Engineer: The target is a bacterial DUF4349 domain-containing protein: MRRSTFASLVLMTAIVVGGACSDTTMTGPTPSLNEASVDLVPAAGTAGTDRYVPLLERVLRRAVTVVRESRGDDAATRIVTEYRRLRREVAAARETEDQELIREKVSQLESFSGRVALRVFDTPVARRVLRYATAELESLGSRLRSASGAGQDVSRLADGARRASRYIRAAQTAAANERPLAVLLHAAHAADLLARLQAAL

The starting design is a 77-residue minibinder: MKEFLIKKFGFSEESLEKIFKELGLNDNEEDIEDLAKYLKILISINKSIGRFLKRLIKNGGEKGIKLLIKILKIFYQ

Modelled complex:
């Protein structure tokens, strides 16, 4: 059960990253995660101020509390243990001064920390994002029908709407399986895609 | 002081006023810094969620800001 939860998080992260790759041409550059990744690297000694690591650790402590209350002490302990292991691997990599290894280990820590931080979202918030995305899909569908009736070629936008619909269905499946983080990730991805499609129409 | 959030994230003044009212925040350095910290972390930890949140802030309108407030309440409960 706990292993399948981690596997689900990894799969959902990969889906979101894939969608982000297709977005670059419509929203312009997407440097926010790269910019934040650079900001999250300061523990490597670049800036030395560690401003974002203490902030992230406060958020992670809150996420661990949520996990402890919802999934028990063992689940919370595994998250803390894995976080500490990844921190030690980053420290060890820094002692080698191999910049490629350092970037790899920092990326692993950041990816894990990001997945943990998202655990602060509860089921009601994830479902609200899903309802928001669903309403945006229905609105887009109506607008596409009207534009098509007015003679516009909507084929590319309709393809986008079908992709958004698949993310909404994945979120609905996640909701049925009581997986609120998966609901959030799919629904947020759908909502972002829908906003871009609405702007293009 | 709210000016920092407008410049950094692209909030409208009207949206920030609603957020501060609904979350019980005051226009002081501590509350503004805390909100900025949570927004930065939320935007930074996942590309798709980050883009979604940025769109809610800049272009979400009344419905989008209402949703953003519900998300932010996770940190202010």
């Amino acid at each position: 059960m706990r292993r399948s939860t981690f596997a689900s998080l990894v799969l959902m992260t990969a889906i979101v990253v894939g969608g982000a790759c297709s977005d670059t041409t419509m929203t312009g550059p997407t440097p926010s995660l790269n910019e934040a990744s650079v900001d999250l690297v300061p523990a490597a000694g670049t800036a030395g101020t560690d401003r974002y690591v203490p902030l992230l650790e406060r958020v992670l402590r809150r996420a661990v509390t949520v996990v402890r209350e919802s999934r028990g002490d063992d689940a919370a302990t595994r998250i803390v243990t894995e976080y500490r292991r990844l921190r030690r691997e980053v420290a060890a990599a820094r002692e080698t001064e191999d910049q490629e290894l350092i970037r790899e280990k920092v990326s692993q820590l950041e990816s894990f920390s990001g997945r943990v931080a998202l655990r602060v979202f509860d089921t009601p918030v994830a479902r609200r994002v899903l309802r928001y995305a669903t309403a945006e899909l229905e609105s887009l569908g109506s607008r596409l029908r009207s534009a098509s009736g007015a003679g516009q070629d909507v084929s590319r936008l309709a393809d986008g709407a079908r992709r958004a619909s698949r993310y909404i269905r994945a979120a609905q499946t996640a909701a049925a399986n009581e997986r609120p983080l998966a609901v959030l990730l799919h629904a947020a991805h759908a909502a972002d895609l829908l906003a871009r499609l609405q702007a293009a129409l | 002081m709210k000016e920092f959030l407008i410049k950094k994230f692209g909030f409208s003044e009207e949206s920030l006023e609603k957020i501060f009212k609904e979350l019980g925040l005051n226009d002081n350095e501590e509350d503004i810094e805390d909100l900025a910290k949570y927004l930065k972390i939320l935007i930074s930890i996942n590309k798709s969620i980050g883009r979604f949140l940025k769109r809610l802030i800049k272009n979400g309108g009344e419905k989008g800001i209402k949703l953003l407030i519900k998300i932010l309440k996770i940190f202010y409960q």

How does it sit?

Analyst: Binder helix 3 lies against target Y52, L55 and V59, helix 4 against Y132, H189 and D192, and helix 5 against F121 and R128. All structures and effects on binding here are computed, not measured.

Engineer: Binder S48 hydrogen-bonds to target H189. What does S to P at position 48 do?

Analyst: It is predicted to impair binding. Proline still touches H189 but loses the hydrogen bond, and may strain helix 4.

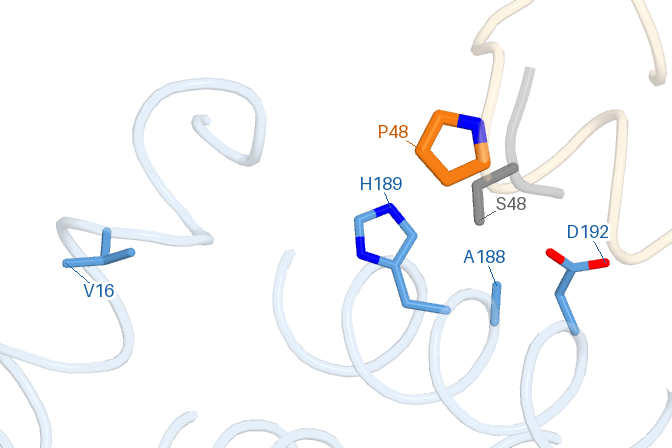
S to P at position 48 near target H189, with the old side chain gray, the new one orange and target residues blue. Dashes in these pictures mark polar contacts in a single prediction; the discussion ignores those that don't recur across predictions.

Engineer: And S to N at position 48, replacing that same serine?

Analyst: This variant ranks lower. The pose shifts, and asparagine only grazes target L185, A188 and H189. The missing hydrogen bond may again be the cost.

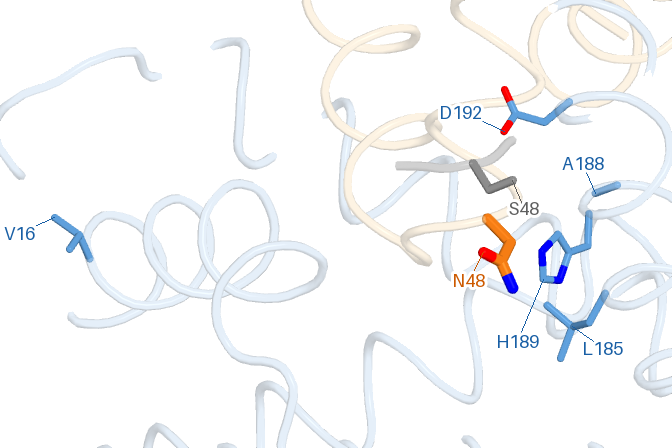
S to N at position 48, with target L185, A188 and H189.

Engineer: Binder I71 rests on target F121. What about I to F at position 71?

Analyst: It ranks far lower, with no reliable placement on the target. The ring is probably too bulky here.

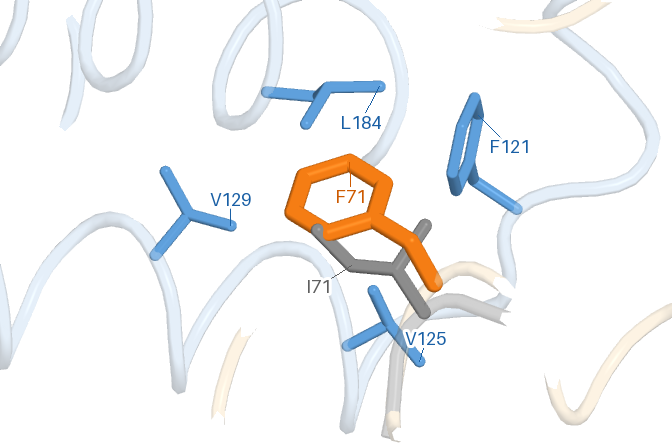
I to F at position 71, overlaid on the earlier pose near target F121 and V129.

Engineer: Next come K to Y at position 37 and I to L at position 49. The lysine touches target L55 near the like-charged R58; the isoleucine touches L184 and L185.

Analyst: The pair is predicted to improve binding and becomes the reference, the design to beat. In a shifted pose, Y37 lies against target Y52, L55 and L56 and hydrogen-bonds to E110, while L49 keeps L185. Better packing and less charge repulsion are plausible, but neither swap can be credited alone.

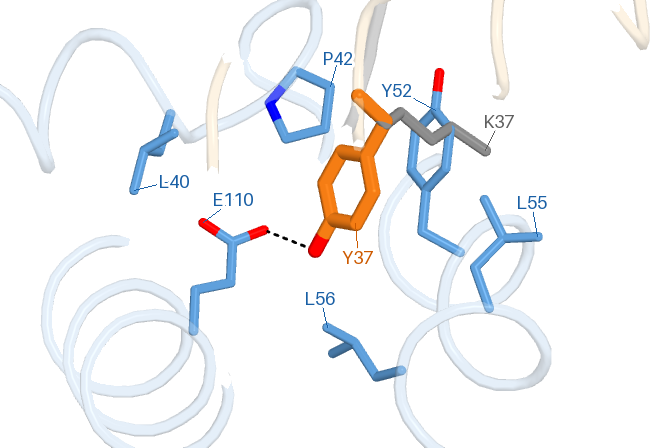
K to Y at position 37 with target Y52, L55, L56 and E110, the old binder overlaid on the new pose.

Engineer: Binder L42 contacts target F121. How does L to F at position 42 fare?

Analyst: It ranks lower. The ring meets target L118 instead of F121, suggesting that leucine fits this spot better.

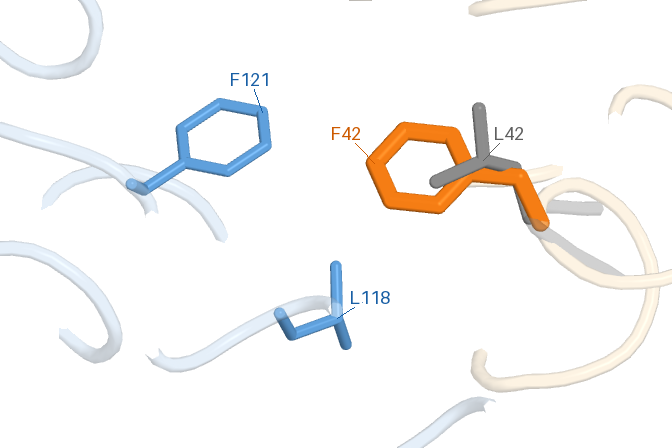
L to F at position 42, with target L118 and F121.

Engineer: What about L to E at position 42, again replacing the leucine against target F121?

Analyst: Predicted binding is greatly impaired, and no dependable pose emerges. Burying a charge among hydrophobic side chains is probably costly.

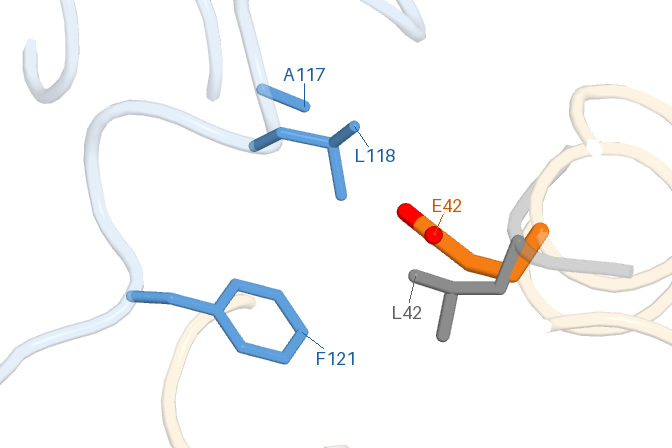
L to E at position 42, overlaid on the earlier pose near target L118 and F121.

Engineer: Binder I74 touches target V120 and F121, and has a backbone hydrogen bond to R62. What does I to S at position 74 do?

Analyst: It ranks higher and becomes the reference. Serine keeps the F121 contact and the R62 bond. Elsewhere, binder Y38 gains a hydrogen bond to the backbone of target L55, and binder K63 a salt bridge to target E136. A smaller residue may let the helices settle better.

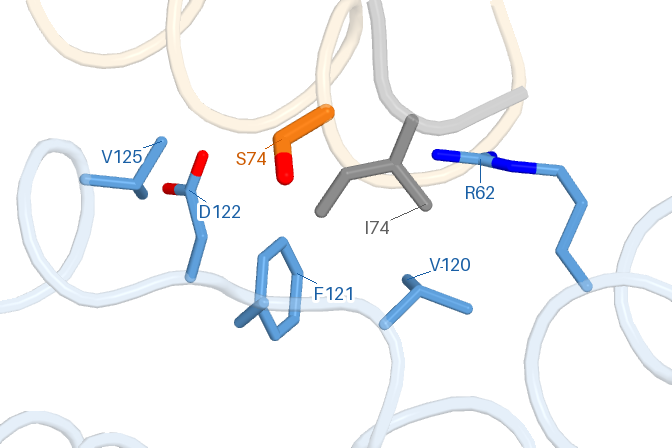
I to S at position 74, with target R62, V120 and F121.

Engineer: Binder K40 now forms a salt bridge with target E110. And K to F at position 40?

Analyst: That variant ranks far lower. The ring meets target L11 and V41, the pose shifts, and binder Y37 also loses E110. The lysine likely helps anchor helix 3 there.

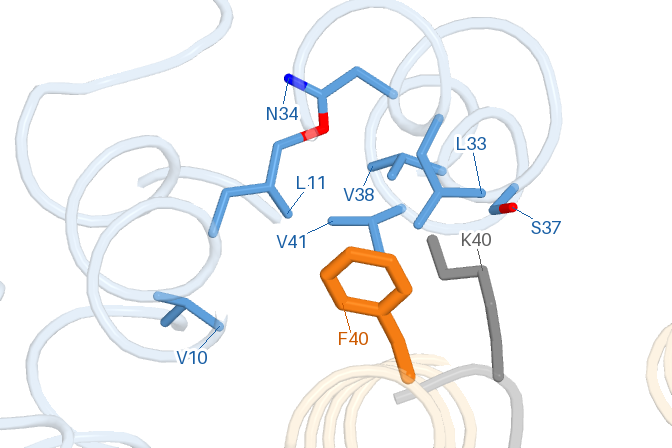
K to F at position 40, with target L11 and V41.

Engineer: Binder L67 sits against target R128, V129 and Y132. What follows from L to V at position 67?

Analyst: Predicted binding improves, making this the reference. Valine gives up V129, but binder K70 gains target P124 and V125. The shorter side chain may let helix 5 sit closer.

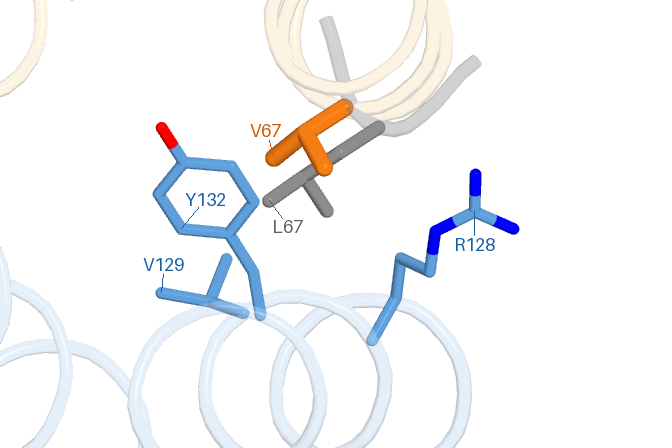
L to V at position 67, with target R128, V129 and Y132.

Engineer: Binder I71 now contacts target F121 and V129. What about I to A at position 71?

Analyst: It ranks far lower, without a trustworthy pose. Alanine probably leaves a cavity. Taken with the phenylalanine result, this suggests a narrow size preference.

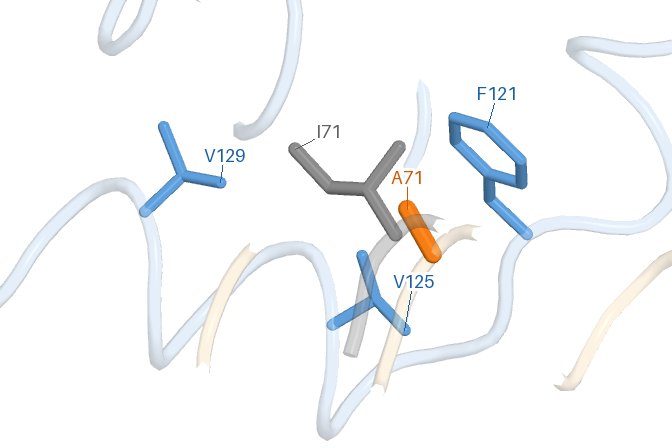
I to A at position 71, with target F121, V125 and V129.

Engineer: Consider L to N at position 56 with F to L at position 75. The leucine touches target Y132; the phenylalanine touches V59, A117, V120 and F121, with a backbone hydrogen bond to R62.

Analyst: Together they are predicted to impair binding severely, leaving the pose uncertain. Both reduce hydrophobic surface, and either could be responsible.

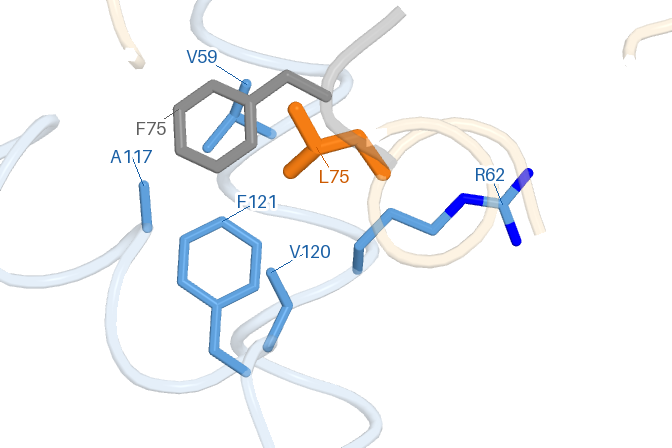
F to L at position 75, with target V59, A117, V120 and F121.

Engineer: Binder E33 touches target V41 and P42 and forms a salt bridge with target R51. What does E to G at position 33 change?

Analyst: The ranking holds about level, so the reference stays. Glycine merely brushes target L40, R51 and Y52. The bridge seems dispensable, perhaps because binder D34 also pairs with that arginine.

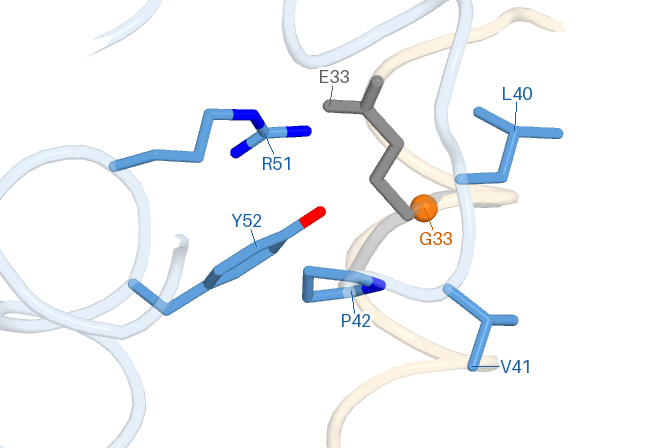
E to G at position 33, with target V41, P42 and R51.

Engineer: Binder F4, on helix 1, touches target V41. And F to Y at position 4?

Analyst: Predicted binding is essentially unchanged, and the swap is not kept. Tyrosine makes no lasting contact, so this loop contact probably contributes little.

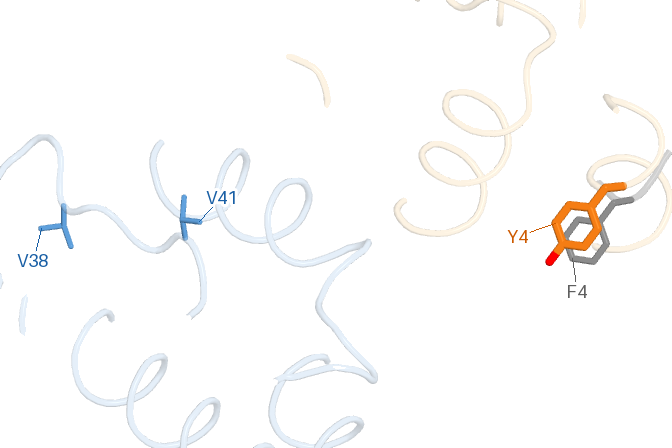
F to Y at position 4, with target V38 and V41.

Engineer: Take Y to F at position 38 with L to E at position 42. The tyrosine touches target L55 and V59 and hydrogen-bonds to the L55 backbone; the leucine touches F121.

Analyst: The variant ranks far lower and has no reliable pose. Glutamate at 42 was already very damaging alone, so the value of the tyrosine hydroxyl remains unknown.

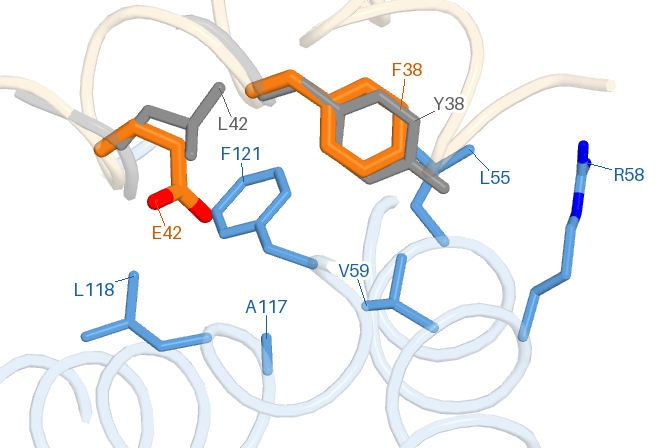
Y to F at position 38 and L to E at position 42, overlaid on the earlier pose near target L55, V59 and F121.

Engineer: What about D to M at position 34 with S to Y at position 74? The aspartate pairs with target R51 and touches L55; the serine touches F121 and has the backbone bond to R62.

Analyst: The prediction is a large loss of binding. Methionine keeps L55 without the salt bridge, while tyrosine hydrogen-bonds to target D122 and touches V125 in a shifted pose. Lost charge, added bulk or both could explain it.

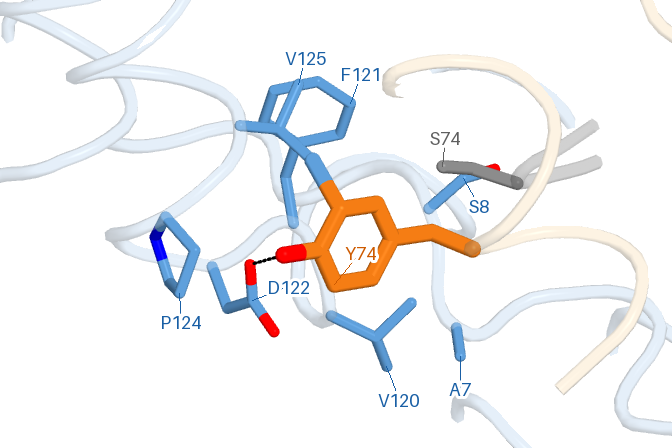
S to Y at position 74, with target F121, D122 and V125.

Engineer: Binder S48 still hydrogen-bonds to target H189. How does S to N at position 48 fare on the present reference?

Analyst: It ranks about the same and is not adopted. This time asparagine keeps the hydrogen bond, which may explain why a swap that hurt the starting design is tolerated here.

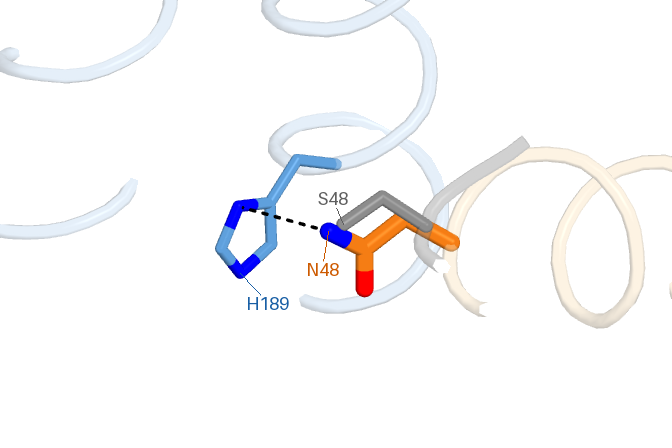
S to N at position 48, with target H189.

Engineer: Which design is best overall?

Analyst: The one with K to Y at position 37, I to L at position 49, L to V at position 67 and I to S at position 74. It ranks far above the start, with a confidently predicted interface.

Its sequence is: MKEFLIKKFGFSEESLEKIFKELGLNDNEEDIEDLAYYLKILISINKSLGRFLKRLIKNGGEKGIKVLIKILKSFYQ

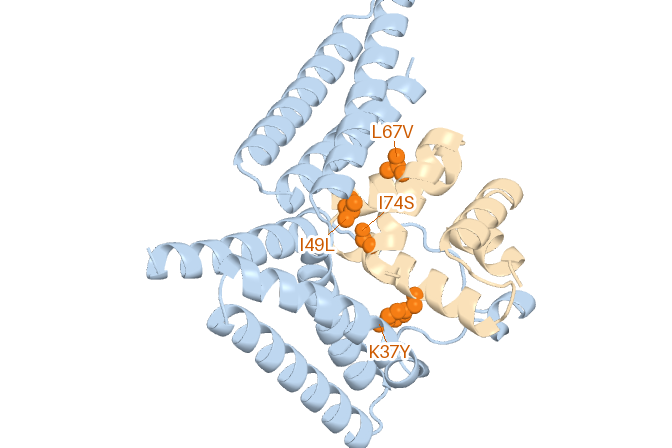
The final complex, target pale blue and binder pale orange, with side chains changed from the start as orange spheres.

Engineer: What does this target want from a binder?

Analyst: The predictions favor medium-sized aliphatic side chains against target F121: leucine at binder position 42 and isoleucine at 71. They also favor lysine at 40 facing target E110, a hydrogen-bonding residue at 48 facing H189, and smaller residues at 67 and 74.

Binder Y37 and L49 are supported only as a pair, as is keeping L56 and F75. Binder F52 against target Y132, and binder R51 and R55 against target D192, contribute contacts but are untested. Positions 4 and 33 look more tolerant.

The predictions argue against phenylalanine at 40, 42 or 71, a negative charge at 42, alanine at 71 and proline at 48.